# Fitting an antibody Fv to a Kribbella cupredoxin-like protein

The Fv covered a face of beta strands and adjoining loops on an EfeO-type cupredoxin-like domain-containing protein from Kribbella. This surface mixed acidic side chains with arginines and exposed hydrophobic patches.

Target: MATGVVVVGSTPASAHKAGHVSVKSSLKVRPPLLKRPRVRCHESGAIVVITLRNRSRTALHFEVRLSAGEYQEALPVMLLPRGTDSVEFHGVPDGSYLTEVLNDVGEYVADRRFRVSCNAAPAPADHRRTES

Starting Fv: VH: EVQLQESGPSLVKPSQTLSLTCSVTGDSITRYNWSWIRKFPGNKLEYMGYINPRGDTYYHPSLKSRISITRDTSKNQHYLQLSSVTTEDTATYYCANYGYAYWGEGTLVTVSA VL: DIVLTQSPATLSVTPGDSVSLSCRASQSVKQMLHWYQQKSHESPRLLIKYASILVSGIPSRFSGSGSGTDFTLSINSVETEDFGMYFCQQSLRFPYTFGGGTKLEIK

Here is the predicted structure of the unmutated complex.
Amino acid sequence: MATGVVVVGSTPASAHKAGHVSVKSSLKVRPPLLKRPRVRCHESGAIVVITLRNRSRTALHFEVRLSAGEYQEALPVMLLPRGTDSVEFHGVPDGSYLTEVLNDVGEYVADRRFRVSCNAAPAPADHRRTES
Amino acid sequence: EVQLQESGPSLVKPSQTLSLTCSVTGDSITRYNWSWIRKFPGNKLEYMGYINPRGDTYYHPSLKSRISITRDTSKNQHYLQLSSVTTEDTATYYCANYGYAYWGEGTLVTVSA
Amino acid sequence: DIVLTQSPATLSVTPGDSVSLSCRASQSVKQMLHWYQQKSHESPRLLIKYASILVSGIPSRFSGSGSGTDFTLSINSVETEDFGMYFCQQSLRFPYTFGGGTKLEIK
């Protein structure tokens, strides 16, 4: 099988090219768009829906982490080229959260803060309408 | 290529503060979560804590009173300080990014009178 | 803390044997379970992430399976370069924790 199995970049062993020339920004994939989290309150805890859009022409894997204090949970997600998809976290307690998105080499590519306030005292008169 | 190198003393006396530096080349430290992990004699691994690009830190509860992870983005370095060490802190210390792609070579630190 | 229990502690095998290493979690870690290899005098190397995803550059004789609390790392036809320590690690809940390791050694 004579595929073009020259693994570009895995060994710039040929080195005679300017293989050390890094057009790094043009070689890196675009970070995903992290949309505003959606929160739905349920008796067993909140359901938090985190939506990402892959702006790259390649399928990419991400890790979505959700943290507040000692609570942390994470889910992987694969996005098709230019695709949009979501992950759902169930049983999420009330708190102030950081969503972190890491790519498949662990690069930190997006974050967003949000609140879950499903079991709090009735919300004060507030134009921040909680969710649904 | 991203490369990590730990540096610091190899011998520390009990009750002193262990201070280690992780020097990063090949990419900016602001792009990753940076972890410190140690391996005790007997091959037991402990995840000590990490720092994220926002500067938030997360520490193992058993170390929380003694550990500090910090960074200097202008030097592209992150640091571990562990105060009040005992002989039980003797271990090989690694820096690594959270995503598992990059690990330092590790540095053995012995705590001995 | 989530405790990860690896078994067996030691496996003695001949090159060419196929083996399975077990990691059991004290509570569900979903698929947030990762496998590392550490050879003598080397840093750990990630083999499998999220229970079953083979890391780029790792030989296809390595595979992972499981979810929740029971996980397996399999090596089909062990090669001499595979001897060393194998650790599982969970990243669902902080503090992240490692198993006690399985030593794979030549018989």

All structures and binding changes here were predicted computationally, not observed in experiments. Numbering is sequential along each chain; binder residues are marked VH or VL, and unmarked residues are the target's.

Initially, VH Tyr98 lay across Glu63, Arg65 and Leu102. VH Pro53 rested on Tyr108, while VL Met32 covered Glu63 and the stretch from Ala74 to Pro76. Each variant was compared with the baseline, the best design up to that point.

## 1. VH Ala101Val and VL Leu92Asn

The predicted effect of these mutations on binding was an improvement. VH Val101 reached Val105, where alanine had made no steady contact. VL Asn92 traded leucine's packing on Glu73 for hydrogen bonds to the Ala74 backbone. Either could have helped, and both entered the baseline.

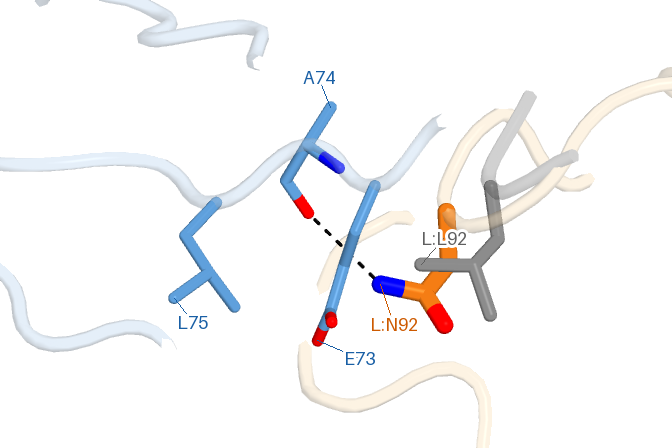
VL Leu92Asn is shown beside Glu73, Ala74 and Leu75, with the old side chain gray, the new one orange and target residues blue. Only one of the repeated predictions is pictured each time, with dashes for its possible hydrogen bonds; only those that persist from model to model count as bonds in the text.

## 2. VH Pro53Phe/Val101Leu

When it came to this pair, predicted binding got much worse. VH Leu101 still met Val105, and VH Phe53 extended from Tyr108 onto Glu100 and Asp111. Broader contact did not pay, perhaps because proline's restricted backbone had held CDR-H2 in shape.

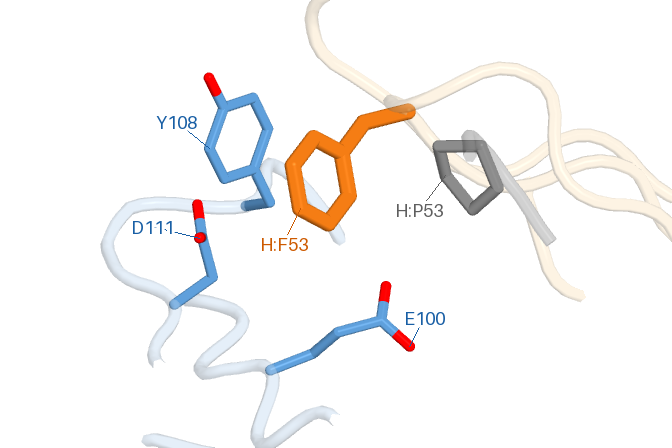
VH Pro53Phe is shown with Glu100, Tyr108 and Asp111.

## 3. VH Gly99Thr and VL Ser91Glu

With these mutations in place, the Fv was predicted to roughly match the baseline. VH Thr99 settled against Gly106, which glycine had only grazed, but VL Glu91 brought negative charge near Glu63. The effects may have cancelled, and neither mutation was kept.

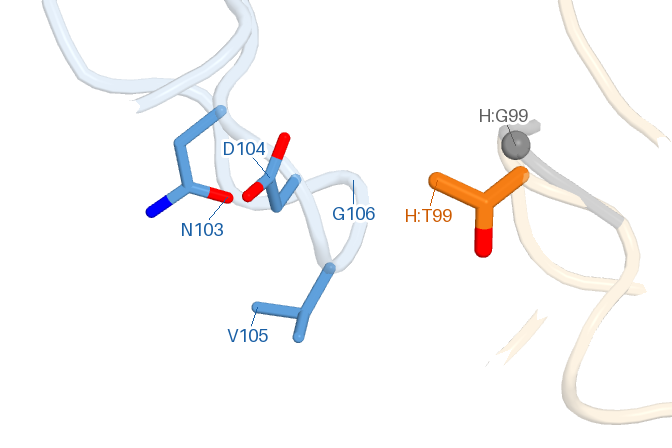
VH Gly99Thr is shown near Val105 and Gly106, with the old binder superimposed on the new pose.

## 4. VH Arg31Phe/Pro53Met

For this variant, predicted binding was much lower. VH Phe31 kept the backbone hydrogen bond to Tyr108 but exchanged the Glu107 salt bridge for packing on Ser22 and Lys24. VH Met53 still touched Tyr108, so any cost there may again have involved loop shape.

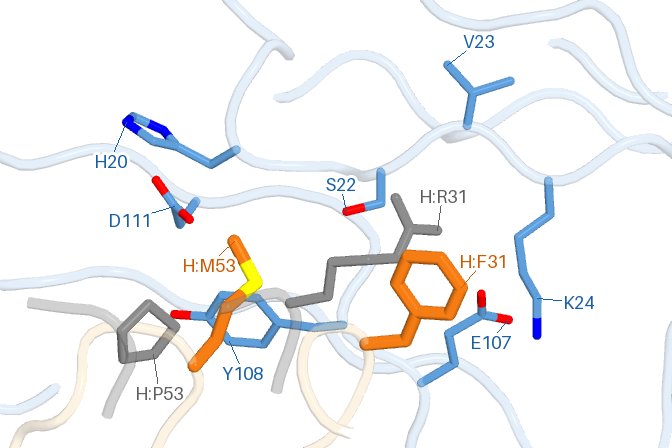
VH Arg31Phe/Pro53Met is shown with Ser22, Lys24, Glu107 and Tyr108.

## 5. VH Arg31Glu and VL Tyr50Phe

The computed effect of this pair was about neutral, leaving the baseline unchanged. VH Glu31 faced Glu107 with a like charge but kept its backbone bond to Tyr108. VL Phe50 lost the hydrogen bond to Glu63 while retaining its packing. Neither the salt bridge nor the hydroxyl seemed essential.

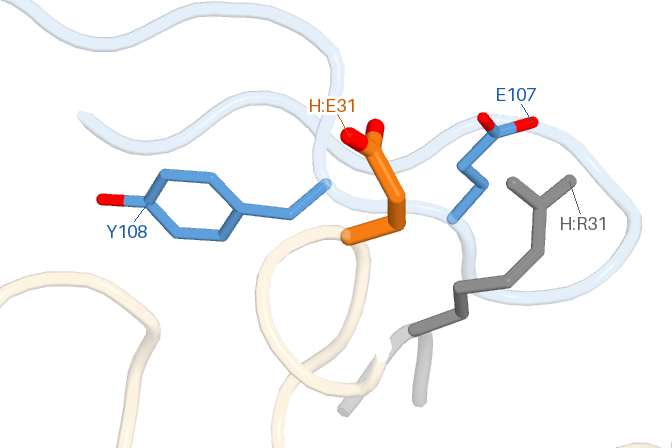
VH Arg31Glu is shown beside Glu107 and Tyr108.

## 6. VH Asn33Tyr and VL Asn92Trp

With these aromatic replacements, modelled binding got worse. VH Tyr33 turned loose contacts into packing on Arg65 and Leu102 and a hydrogen bond to Glu100. VL Trp92 lay on Glu73 and Leu75 but gave up the Ala74 bonds. Salt bridges to Asp111 and Glu73 also broke as the Fv shifted, possibly to accommodate the bulk.

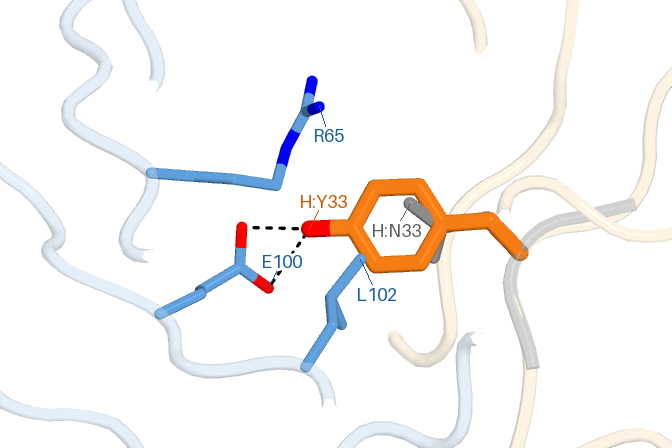
VH Asn33Tyr is shown in an overlay with Arg65, Glu100 and Leu102.

## 7. VH Arg31Lys/Asn33Ile

With this pair in place, the Fv was predicted to outbind the baseline. VH Lys31 retained only the backbone bond to Tyr108. VH Ile33 nestled against Arg65, Leu102 and Tyr108, a patch that plausibly suited a compact hydrophobe better than asparagine. Both were carried forward, although VH Val101 lost contact with Val105.

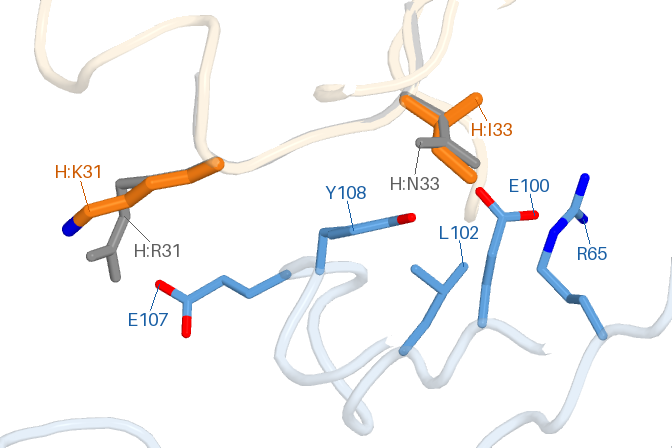
VH Arg31Lys/Asn33Ile is shown in an overlay with Arg65, Leu102, Glu107 and Tyr108.

## 8. VH Ile33Val/Tyr50Gly/Arg54Gln

For this variant, predicted binding was essentially steady, and the baseline stood. VH Val33 reached only Tyr108, and VH Gly50 lost tyrosine's hydrogen bonds to Arg65 and Gln72. VH Gln54 may have compensated: it gave up the Asp111 salt bridge but hydrogen-bonded to Asp111 and Arg113 without repelling the latter.

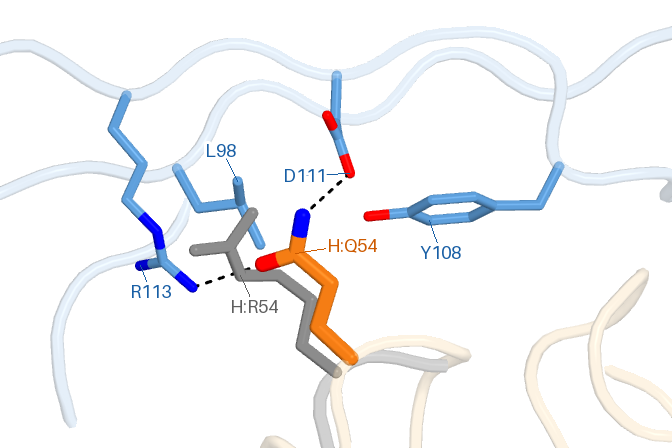
VH Arg54Gln is shown with Leu98, Asp111 and Arg113.

## 9. VH Pro53Val and VL Asn92Ile

The predicted effect of these mutations was a large reduction in binding. VH Val53 stayed on Tyr108, but VH Ile33 slipped off it and VH Asn52 lost its bond to Glu100. VL Ile92 forfeited the Ala74 hydrogen bonds, so both chains may have contributed.

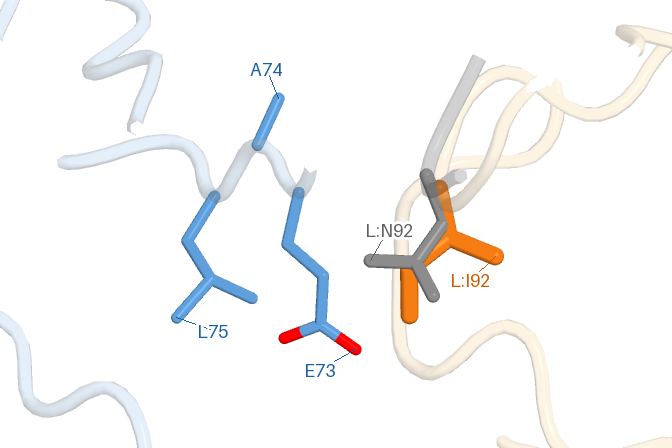
VL Asn92Ile is shown beside Glu73, Ala74 and Leu75.

## 10. VH Tyr58Leu and VL Met32Lys

As for this pair, computed binding got worse. VH Leu58 touched Gln72, whereas tyrosine had hydrogen-bonded to Ser67. VL Lys32 abandoned methionine's broad packing for a salt bridge to Glu73, while VL Lys30 lost its own. The packing was probably surrendered for little electrostatic gain.

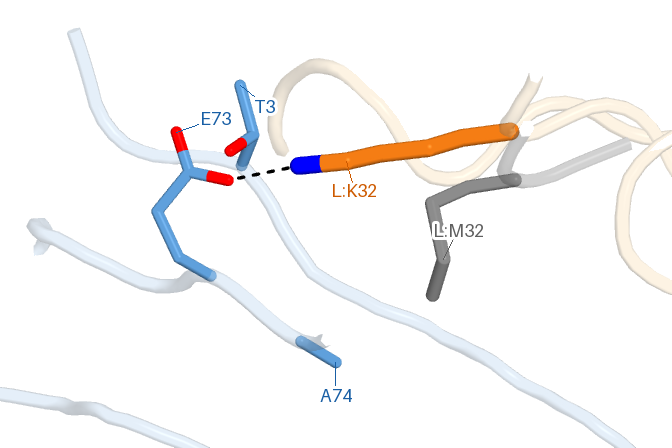
VL Met32Lys is shown in an overlay with Glu73 and Ala74.

## 11. VH Tyr32Pro and VL Phe94Tyr

Carrying these mutations, the Fv was predicted to underperform the baseline. VL Tyr94 stayed against Gln72 and added a hydrogen bond through its backbone. VH Pro32 only brushed Gly106, where tyrosine had covered Gly106 and Glu107, making that lost aromatic cover the likelier cost.

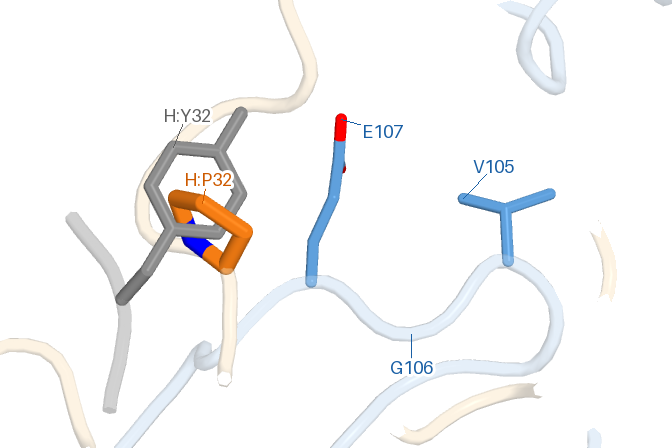
VH Tyr32Pro is shown with Val105, Gly106 and Glu107.

## 12. VH Pro53Met/Tyr58Pro and VL Ser56Asn

For this combination, predicted binding was far lower. VH Met53 remained on Tyr108, VH Pro58 lost Ser67, and VL Asn56, like serine, merely skimmed the target's N-terminal region. Neighbouring bonds to Glu100 and Asp111 disappeared, consistent with a distorted CDR-H2.

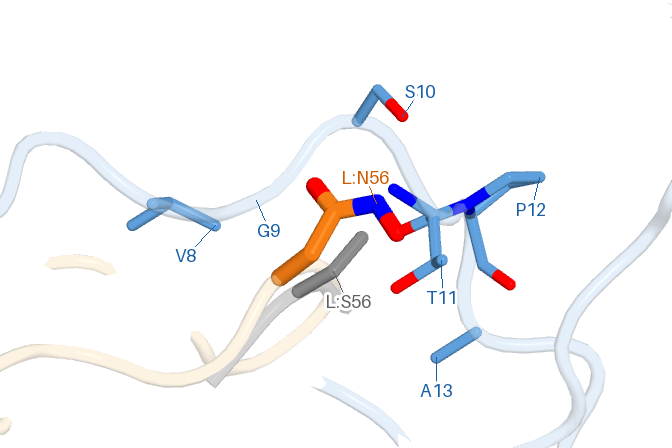
VL Ser56Asn is shown in an overlay with Val8 through Ala13.

## 13. VL Ser91His/Arg93Tyr

Judged against the baseline, the modelled effect was a reduction in binding. VL His91, like serine, made little contact. VL Tyr93 still lay against Glu73 but replaced the salt bridge with a hydrogen bond, suggesting that positive charge was useful there.

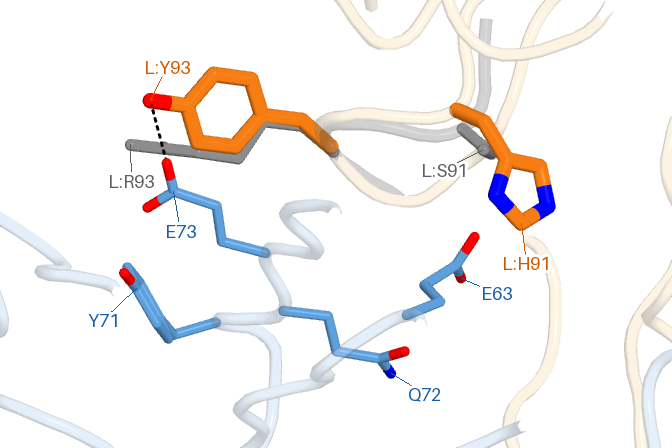
VL Ser91His/Arg93Tyr is shown with Glu63, Gln72 and Glu73.

## 14. VL Met32Glu/Lys49Ala

When it came to these mutations, predicted binding weakened. VL Glu32 hydrogen-bonded to the Ala74 backbone, but sacrificed methionine's hydrophobic contacts and set a carboxylate beside Glu73. VL Ala49 lost lysine's bond to the Asp104 backbone. Either change could explain the decline.

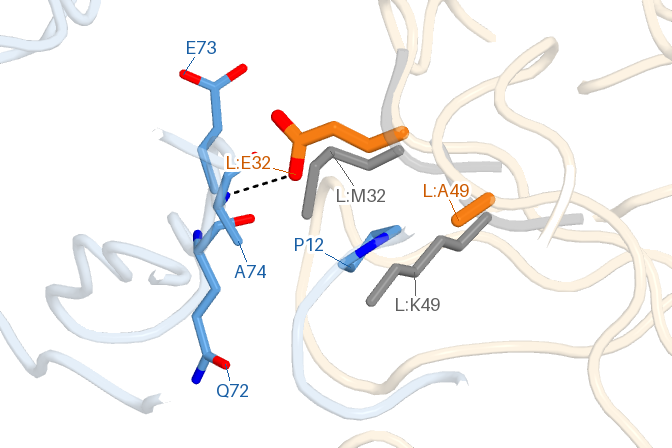
VL Met32Glu/Lys49Ala is shown in an overlay with Gln72, Glu73 and Ala74.

## 15. VH Ile33Val/Tyr102Asn

With this pair in place, the modelled Fv appeared to match the baseline, which was retained. VH Val33 again held Tyr108 while losing Arg65 and Leu102, so the smaller branched residue seemed tolerable. VH Asn102 gave up only a glancing contact with Val105.

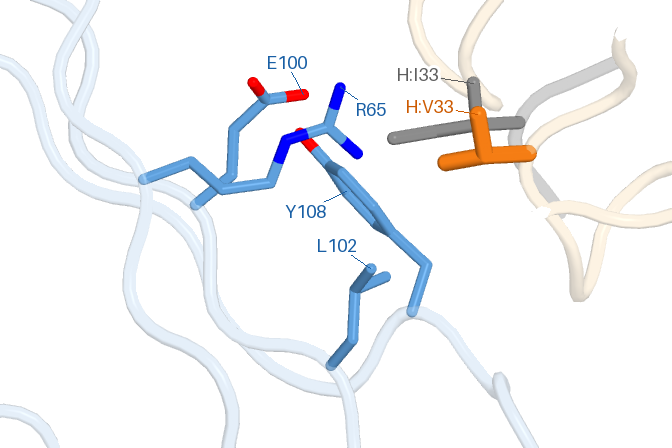
VH Ile33Val is shown with Arg65, Leu102 and Tyr108.

## 16. VL Gln31Lys/Ser91Thr/Phe94Ala

For this variant, predicted binding was higher, and all three mutations were kept. VL Lys31 and VL Thr91, like their predecessors, only grazed Pro76 and Ala74, respectively. VL Ala94 stayed against Gln72 and added a backbone-to-backbone hydrogen bond, perhaps because removing the ring allowed a closer approach. VH Asp56 also gained a salt bridge to Arg113 in the shifted pose. No single mutation could be credited.

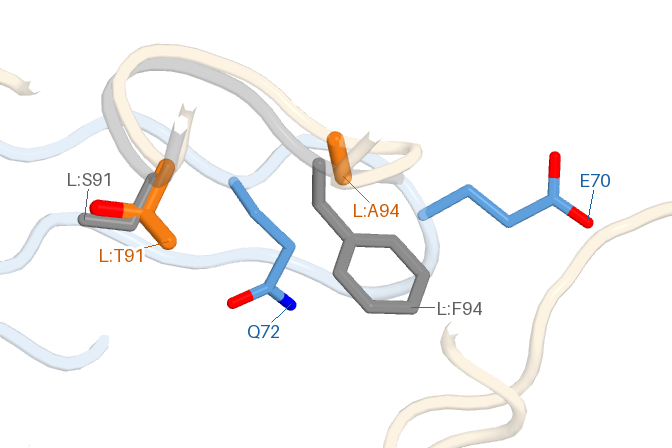
VL Ser91Thr/Phe94Ala is shown in an overlay with Glu70 and Gln72.

## What the predictions favored

Variant 16 was the best overall, with a confidently modelled interface and much better predicted binding than the start. It carried VH Arg31Lys/Asn33Ile/Ala101Val and VL Gln31Lys/Ser91Thr/Leu92Asn/Phe94Ala.

Final Fv: VH: EVQLQESGPSLVKPSQTLSLTCSVTGDSITKYIWSWIRKFPGNKLEYMGYINPRGDTYYHPSLKSRISITRDTSKNQHYLQLSSVTTEDTATYYCANYGYVYWGEGTLVTVSA VL: DIVLTQSPATLSVTPGDSVSLSCRASQSVKKMLHWYQQKSHESPRLLIKYASILVSGIPSRFSGSGSGTDFTLSINSVETEDFGMYFCQQTNRAPYTFGGGTKLEIK

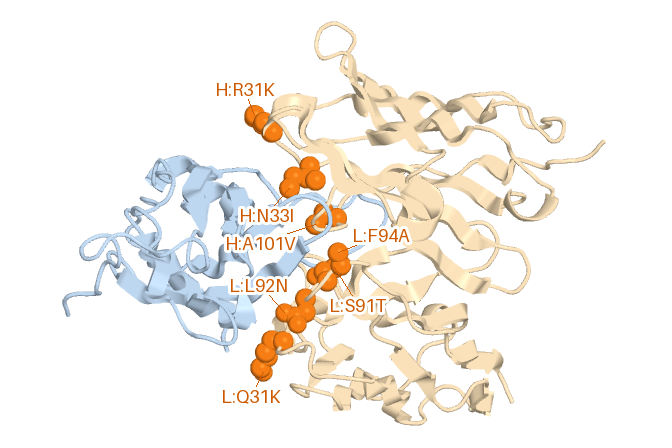
The final complex is shown with the target pale blue, the binder pale orange and the mutated side chains as orange spheres.

The predictions favored hydrogen bonds to the target's backbone: VH 31 to Tyr108, asparagine at VL 92 to Ala74, and alanine at VL 94 to Gln72. Around these, they favored a compact branched hydrophobe at VH 33, methionine at VL 32, tyrosine at VH 32 and arginine at VL 93, opposite Glu73. VH Tyr98 remained across Glu63, Arg65 and Leu102 but was never varied.

Because mutations always came in groups, these preferences were inferences. The clearest warning was against replacing VH Pro53, since every variant that did so was predicted to bind much worse despite still touching Tyr108. The predictions also disfavored either charge at VL 32 and hydrophobic side chains at VL 92.